# Interface edits in a minibinder against a DUF4249 family protein

Target, a DUF4249 family protein from Bacteroidota: MKTDRLNLFLAGFLILATVSCKPVVDYPDIPEISFTGVVVKDSSDVLDNDVKRVTLTFHMVDGNGDIGLATTDTSGPFNKDSLYYYNLFIQEYKGENGIFTEVPEPGGLKRFRIPDISPTGQNKTLIADISVTLEYPWSEFNPLPFNEFRYQLHLVDRALNHSNTDTTTVIVW

Starting minibinder, 80 residues: MKEKFLEFLRELKEEAESKEPDNNPKFIVFFFPDPEDGQSQIAIIEIKNGEVKIEITALPLSEEQAKEAEEIVKEFEKEL

In silico complex, binder last:
Amino acid sequence: MKTDRLNLFLAGFLILATVSCKPVVDYPDIPEISFTGVVVKDSSDVLDNDVKRVTLTFHMVDGNGDIGLATTDTSGPFNKDSLYYYNLFIQEYKGENGIFTEVPEPGGLKRFRIPDISPTGQNKTLIADISVTLEYPWSEFNPLPFNEFRYQLHLVDRALNHSNTDTTTVIVW
Amino acid sequence: MKEKFLEFLRELKEEAESKEPDNNPKFIVFFFPDPEDGQSQIAIIEIKNGEVKIEITALPLSEEQAKEAEEIVKEFEKEL
């Protein structure tokens, strides 16, 4: 559902009318994401510890391709002490009796750096499928603290615009 | 650790890799050390015909392991 088109009631509708001779394909400069799937597996990490491995996949479009951060982008707003040292945020929620609440810090907010893969040339639009793998240590002696959960995701671009937030399906282990 | 880490990187590349091998994809690997929070990060990117796939994994590496992983990733980059 394209609710952003309603924010441009009169002028936007008239400009984007489908009766024009060409389709208007224009991706916004603010990133948009959509959750596409989750896979849960029993696995081993690189250190041979047993883990539950959760892989979240989402689709991203950004009309000016300014999402990513280079390894050297560690100053100004992207310094190590800033929240914006990261550009992908995944808030964990735990489920109890059908009610989901935020998992508190530390650990409830997962943070990642999507690397700088800025398009070159005339087309700046970035379209990507992104998979993020989370690993949770697990054993018979150290079971997971909860077994129903979900995540809310959003991205932040280099201009510090926040994408929409999207929410995963309920995950049960 | 080196052999298992290289195998992990190869598996992660395979997960990013498109199913159509006749195309000429570009692969990029990034390592972002963060041993203090147990959130060191590998990203492997496939770029093929304007399509981008990104695989990101967090790794609970110690400071020493993160330094070792950085060197291993540099060697892996030469295989790409």

The site centres on the target strand running from Ala128 to Thr133. The binder's third strand pairs with it through backbone hydrogen bonds from Val52, Ile54 and Ile56. The binder's first two strands cover the neighbouring target stretch from Phe112 to Ile117, and its first helix meets target Val46 and Asp48.

All structures and binding effects described here are computed predictions, not laboratory measurements. Each step edits the template, meaning the best design so far.

## 1. F30Y, F32M, D37M and E55Y

In the binder's first strand, Phe30 rests on target Pro115, and Phe32 on target Thr71, Arg113 and Pro115. Binder Asp37 and Glu55 only graze target Tyr86 and Ser131, respectively. For this variant, the interface is predicted to bind no differently, so the template stays.

Tyr30 adds a hydrogen bond to the target's Asp116 backbone and Tyr55 lies against target Ser131, but Met32 retains only target Arg113. Binder Met37 remains peripheral. Gains and losses may cancel.

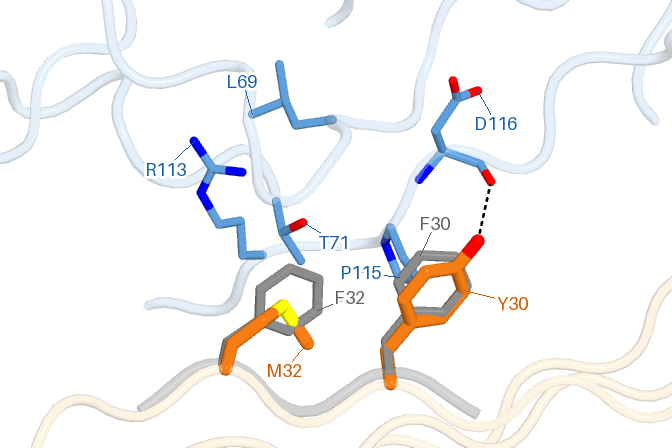
F32M and F30Y, with old side chains in gray, new ones in orange, and target Thr71, Arg113, Pro115 and Asp116 in blue. Throughout, dashed lines are the polar contacts of just the one model drawn; the text follows the consensus of the predictions, so the two can differ.

## 2. F8L, P25T, V52A and A58E

Binder Phe8 touches target Val46, while loop residue Pro25 has no lasting contact. In the pairing strand, Val52 sits against target Ala128, and Ala58 scarcely reaches target Phe112, Thr133 and Glu135. With these edits in place, predicted binding is stronger, and the variant becomes the template.

Glu58 lies against target Phe112 and Leu134 and hydrogen-bonds to the Glu135 backbone. Ala52 extends the pairing to target Ile127, Leu8 keeps target Val46, and binder Thr25 stays clear. Binder Glu11 gains a salt bridge to target Arg53. Fuller engagement at both ends of the strand may explain the gain, though no edit is isolated.

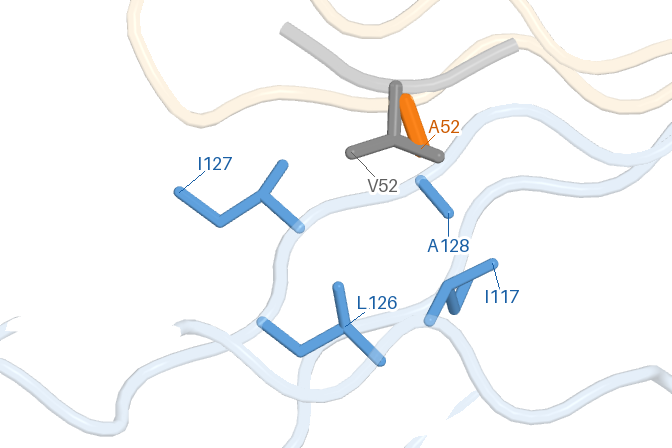
V52A beside target Ile117, Leu126, Ile127 and Ala128.

## 3. E55V and E58Q

In the pairing strand, Glu55 hydrogen-bonds to target Ser131, and Glu58 engages target Phe112, Leu134 and Glu135. With both edits, the modelled affinity stays where it was, and the template is retained.

Binder Val55 cannot form the side-chain hydrogen bond. Gln58 keeps target Phe112 and bonds to the target's Arg111 backbone instead. Neither negative charge appears essential.

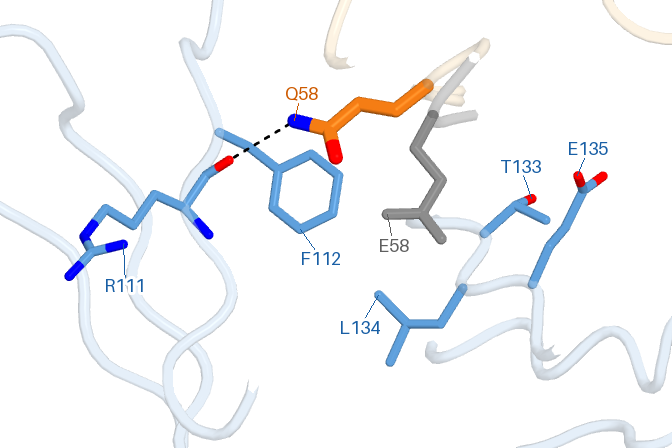
E58Q with target Arg111, Phe112, Leu134 and Glu135.

## 4. A52E and K53R

Binder Ala52 pairs with target Ile127 and Asp129 and touches Ala128, while binder Lys53 brushes target Asp129. The variant's interaction is predicted to lose strength against the template, and the edits are dropped.

Glu52 preserves the pairing but reaches target Ile117 and Leu126, where nonpolar surroundings probably penalize its charge. The new arginine adds no contact, and salt bridges to target Arg53 and Lys80 disappear.

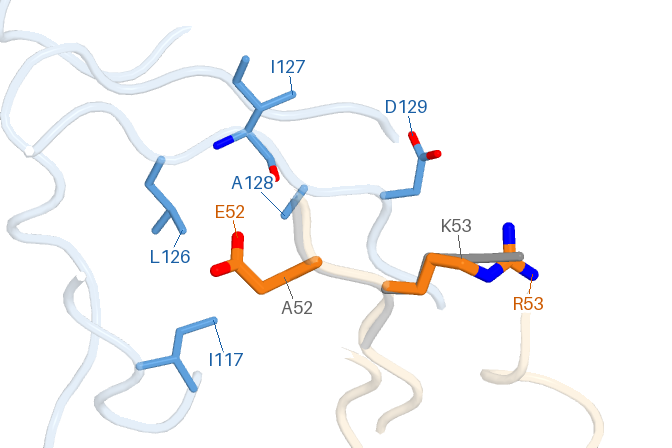
A52E and K53R near target Ile117, Leu126, Ala128 and Asp129.

## 5. D34W, E51H, I54K and L59V

The binder's loop residue Asp34 bonds to target Lys80 and Tyr86. Along the pairing strand, Glu51 touches target Ile127, Ile54 meets target Ile117 and Ile130, and Leu59 meets target Val46. For this variant, the interface is predicted to bind far worse, and the template stands.

The binder cannot be placed reliably, so its new contacts are unknown. A charged lysine among the target's isoleucines is a plausible cause, although the other edits may contribute.

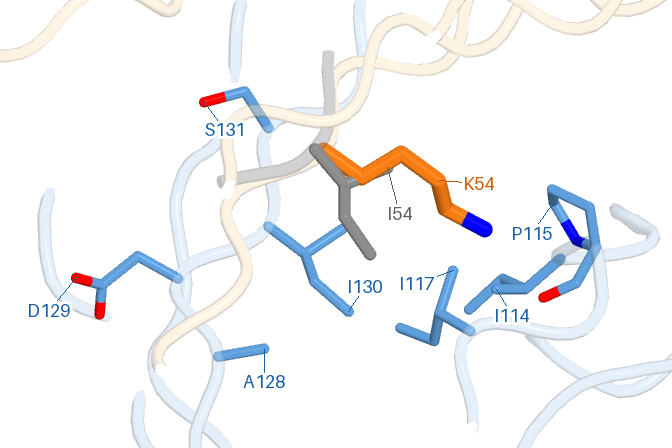
I54K with target Ile114, Pro115, Ile117 and Ile130.

## 6. F32L and I45R

Binder Phe32 now lies against target Tyr85 and Arg113, and Ile45, in the binder's second strand, covers target Pro115 and Ile117. With these edits in place, computed binding is weaker than for the template, which is kept.

Binder Leu32 has the same partners as the phenylalanine. Arg45 keeps target Ile117 and bonds to the Asp116 backbone but leaves Pro115. The new bond probably fails to repay the loss of nonpolar cover.

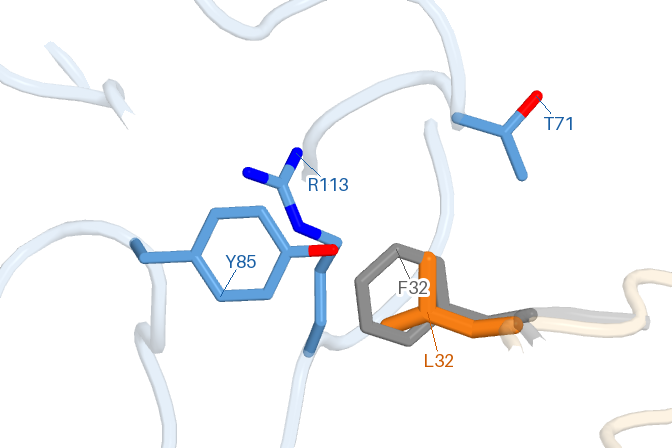
F32L beside target Thr71, Tyr85 and Arg113.

## 7. G50L and I54H

Gly50, in a binder loop, skims target Ile127, while Ile54 contacts target Ile117 and Ile130. With these edits, the predicted affinity falls, and neither is carried forward.

His54 keeps the backbone pairing and target Ile130, while binder Ile47 takes over target Ile117. Binder Leu50 gains nothing, and Ala52 loses target Ala128. Histidine may be too polar for this hydrophobic patch, or the loop may miss glycine's flexibility.

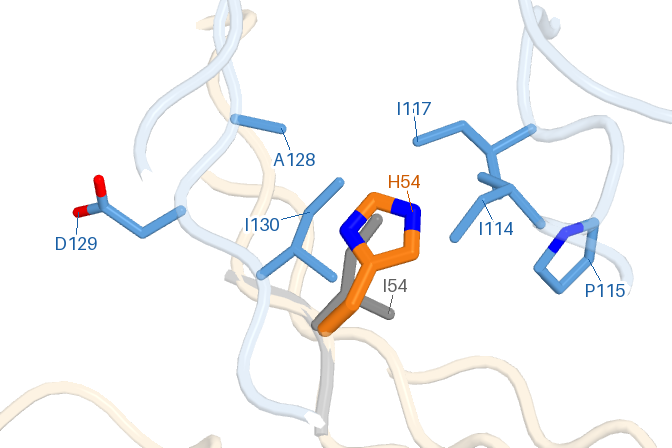
I54H among target Ile114, Ile117, Ala128 and Ile130.

## 8. F32L and T57V

Binder Phe32 contacts target Tyr85 and Arg113, and Thr57, in the pairing strand, contacts target Thr133. The variant's modelled interaction gains strength over the template, and both edits are carried forward.

Both new side chains keep the same partners. Elsewhere in the binder, Gly50 pairs with target Ile127, Ile47 reaches target Ile117, and Gln65 reaches target Leu47, while some contacts lapse, including the salt bridge to target Lys80. A subtle reseating may underlie the gain. Because F32L also appears in step 6, I45R is the likelier cause of that earlier loss.

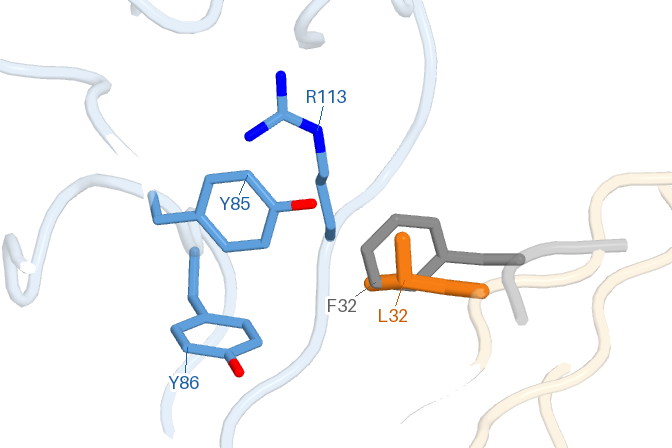
F32L with target Tyr85, Tyr86 and Arg113.

## 9. D34K and E55H

Binder Asp34 hydrogen-bonds to target Tyr86, and Glu55 now only grazes target Ser131. For this variant, the interface is expected to bind no differently, leaving the template unchanged.

Lys34 leans on target Tyr86 and bonds to the Arg111 backbone, while His55 bonds to target Ser131. Such polar contacts may yield little because water competes for the same groups.

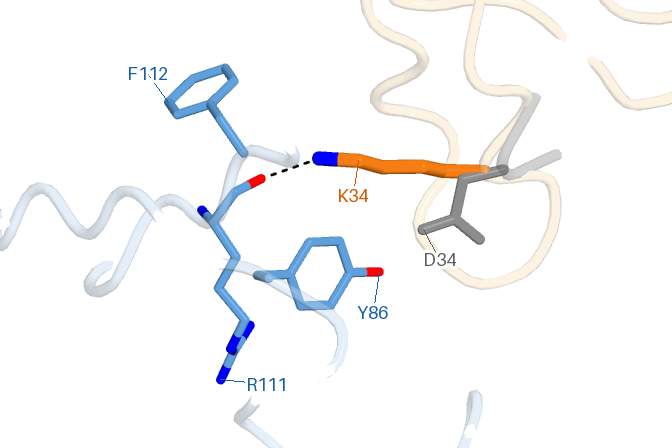
D34K near target Tyr86, Arg111 and Phe112.

## 10. E51K and V57T

In the pairing strand, Glu51 lightly touches target Ile127, and Val57 rests on target Thr133. With these edits in place, predicted binding is about the same, and the template remains.

Both replacements keep those contacts. Binder Glu58 trades target Phe112 for a bond to the Glu135 backbone, and the salt bridge to target Arg53 lapses. Restoring threonine has no evident cost, which hints that F32L matters in step 8, although E51K clouds the comparison.

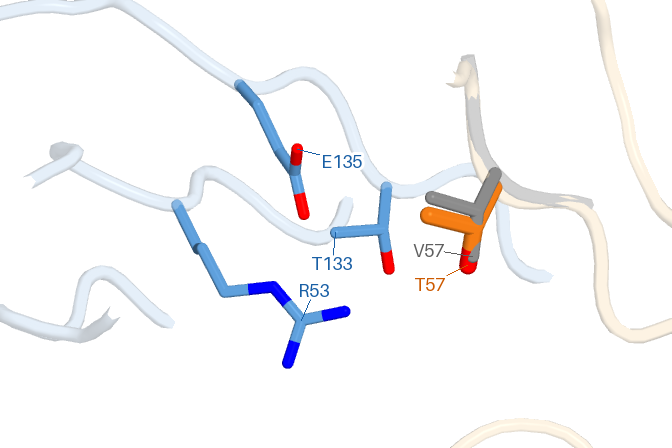
V57T beside target Arg53, Thr133 and Glu135.

## 11. L8Q, F30I, Q41M and I56V

Binder Leu8 touches target Val46, and Phe30 covers target Arg113 and Pro115. Gln41, in the binder's second strand, meets target Phe112 and bonds to the Arg113 backbone, while Ile56 sits against target Phe112 and Val132. With these edits, the computed affinity falls sharply, and the variant is discarded.

Binder Gln8 and Leu59 lose their packing against target Val46, Ile30 loses target Arg113, and binder Met41 lacks the hydrogen bond. Binder Val56 keeps its partners with less bulk. Several separate losses probably add up.

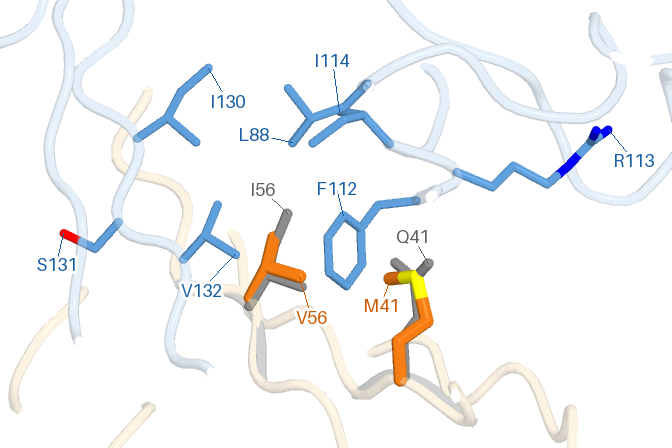
I56V and Q41M with target Phe112, Arg113, Ile114 and Val132.

## 12. K4N and E55Q

Lys4, in the binder's first helix, touches target Val46 and forms a salt bridge with target Asp48. Binder Glu55 brushes target Ser131. The variant's interaction is predicted to keep the strength of the template, which stays.

Asn4 hydrogen-bonds to target Asp48 and the Val46 backbone, plausibly compensating for the salt bridge. Binder Gln55 remains marginal.

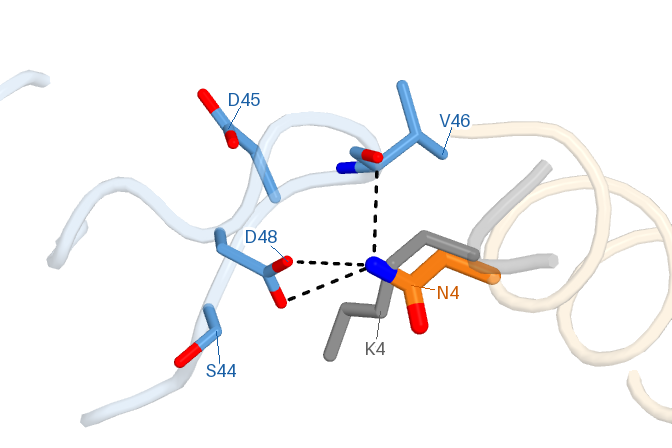
K4N near target Ser44, Asp45, Val46 and Asp48.

## 13. F5W and Q41K

Binder Phe5 rests on target Val46, and Gln41 engages target Phe112 and the Arg113 backbone. For this variant, the modelled interface binds far worse, so the template is retained.

No dependable arrangement of the complex emerges. Lysine may be repelled by target Arg111 and Arg113, or tryptophan may crowd the helix contact; the two effects cannot be separated.

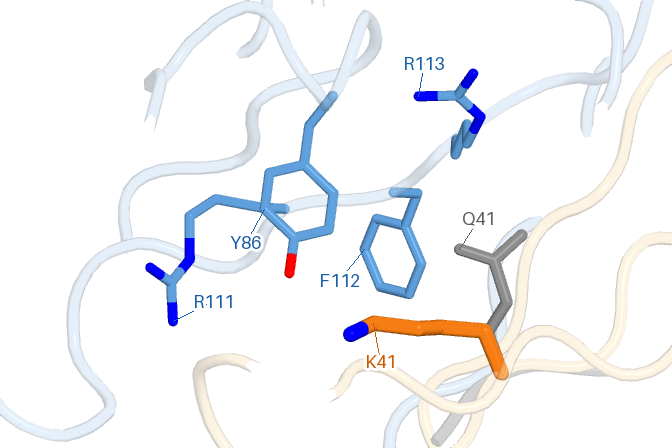
Q41K, with the variant laid onto the earlier design's pose, near target Tyr86, Arg111, Phe112 and Arg113.

## 14. K4Y, A52W, I56R and E58W

Binder Lys4 contacts target Val46 and Asp48. In the pairing strand, Ala52 touches target Ala128, Ile56 meets target Phe112 and Val132, and Glu58 meets target Phe112 and Leu134. With these edits in place, predicted binding is much weaker, and none is kept.

The binder's position is too uncertain to assign contacts. Arginine brings charge to a hydrophobic site, and the bulky tryptophans could obstruct strand pairing, so several causes are plausible.

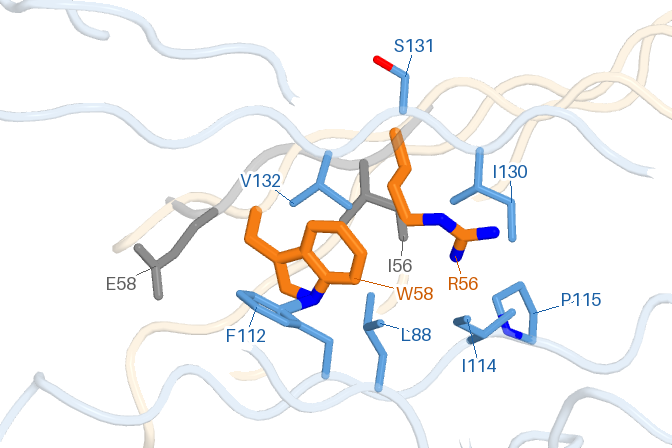
I56R and E58W with target Leu88, Phe112, Ile114 and Val132.

## 15. E11S and E58R

Glu11, in the binder's first helix, forms a salt bridge with target Arg53, while Glu58 lies on target Phe112 and Leu134. With these edits, the expected affinity stays where it was, as does the template.

Binder Ser11 loses contact. Arg58 keeps the glutamate's partners and also touches target Lys110, despite their like charges. The salt bridge appears dispensable, and a long side chain may matter more than charge at binder position 58.

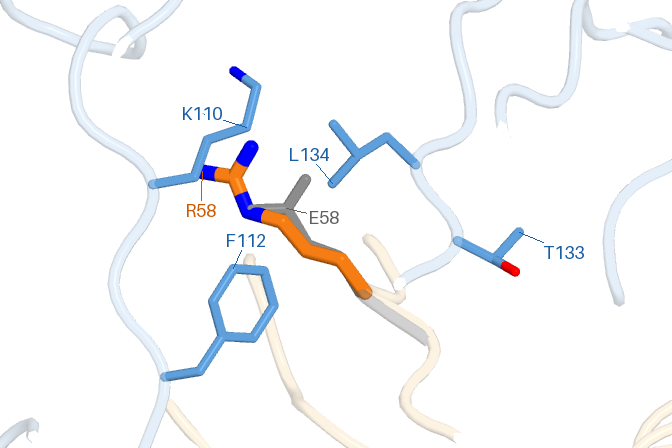
E58R beside target Lys110, Phe112, Thr133 and Leu134.

## 16. Q41D, I47T, G50N and I54Y

Binder Gln41 engages target Phe112 and Arg113, Ile47 touches target Ile117, Gly50 pairs with target Ile127, and Ile54 rests on target Ile130. The variant's computed interaction keeps the strength of the template and does not replace it.

Tyr54 spreads across target Ile114, Ile117, Ala128 and Ile130, and Asn50 adds bonds to the backbone of target Asn123 and Thr125. Thr47 keeps target Ile117, but Asp41 loses the bond to target Arg113. Gains may offset losses, and binder position 54 apparently has room for a large aromatic ring.

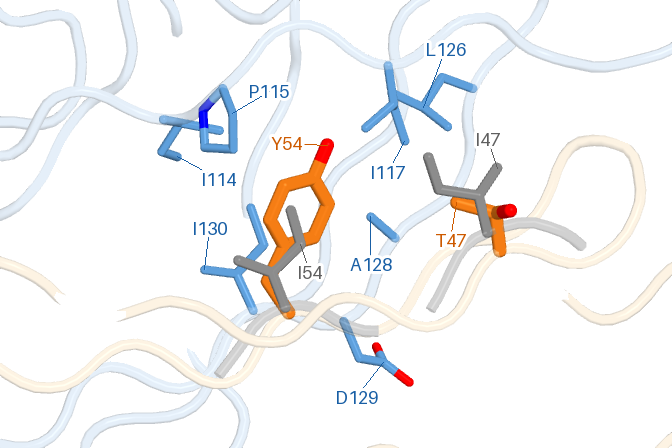
I54Y and I47T among target Ile114, Ile117, Ala128 and Ile130.

## 17. I54V, E55L, I56Q and E58D

Binder Ile54, Ile56 and Glu58 pair with the target strand and together cover target Ile130, Val132, Phe112 and Leu134. Binder Glu55 skims target Ser131. For this variant, the interface is predicted to bind far worse, and the edits are dropped.

The binder shifts and the strand pairing is lost. Val54 moves to target Ile117, Gln56 touches target Phe112 and bonds to the Arg113 backbone, and binder Leu55 and Asp58 make little or no contact. Shorter or more polar side chains probably fail to hold the strand in place.

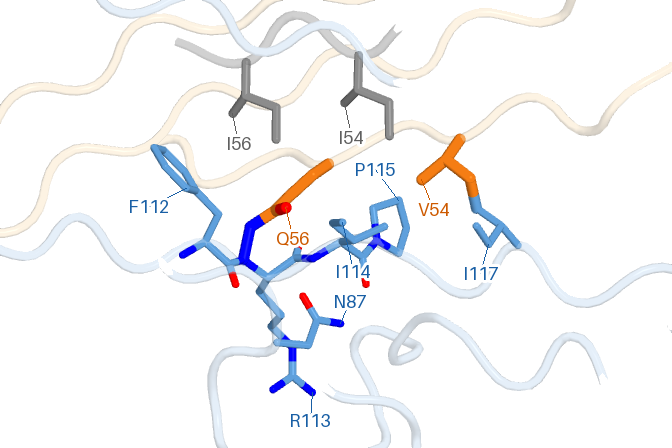
I56Q and I54V, with the old binder laid onto the new pose, near target Phe112, Arg113, Pro115 and Ile117.

## 18. V57T, E58Q, S62N and E64D

Binder Val57 touches target Thr133, and Glu58 touches target Phe112 and Leu134. Ser62, in a binder loop, and Glu64, in its second helix, make no persistent contact. With these edits in place, modelled binding is about the same, and the template holds.

Thr57 keeps target Thr133, and Gln58 keeps target Phe112 and the backbone pairing, though not Leu134. The other two positions stay clear of the target. These conservative changes probably preserve what matters.

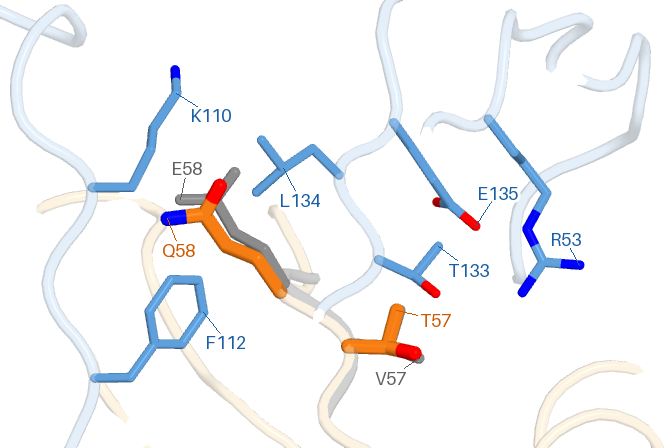
E58Q and V57T with target Phe112, Thr133, Leu134 and Glu135.

## Final design and target preferences

The best design is the template from step 8, carrying F8L, P25T, F32L, V52A, T57V and A58E. It is predicted to bind far better than the starting design, with a confidently modelled interface.

Final sequence: MKEKFLELLRELKEEAESKEPDNNTKFIVFFLPDPEDGQSQIAIIEIKNGEAKIEIVELPLSEEQAKEAEEIVKEFEKEL

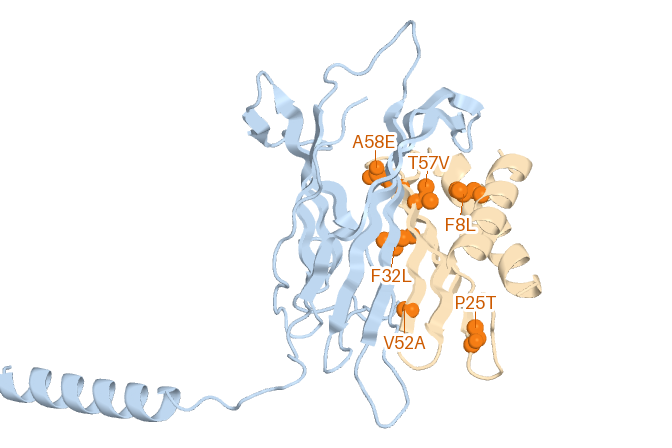
The final complex, with the target in pale blue, the binder in pale orange, and side chains that differ from the start as orange spheres.

The predictions favor a binder that pairs with the target backbone from Ile127 to Thr133, using binder positions 50, 52, 54, 56 and 58. Because every variant combines edits, the side-chain preferences are inferences: a small residue at 52, isoleucine or possibly tyrosine at 54, isoleucine at 56, and a side chain at 58 long enough to reach target Phe112, such as glutamate, glutamine or arginine.

Around that strand, they favor nonpolar binder residues at 30, 32 and 45 to cover target Tyr85, Arg113, Pro115 and Ile117, and at 5, 8 and 59 to surround target Val46. Glutamine suits binder position 41, while 4, 11, 34 and 55 tolerate other polar residues. The predictions argue against charge at binder positions 45, 52, 54 and 56, lysine at 41, and combinations that thin the hydrophobic packing beside the paired strands.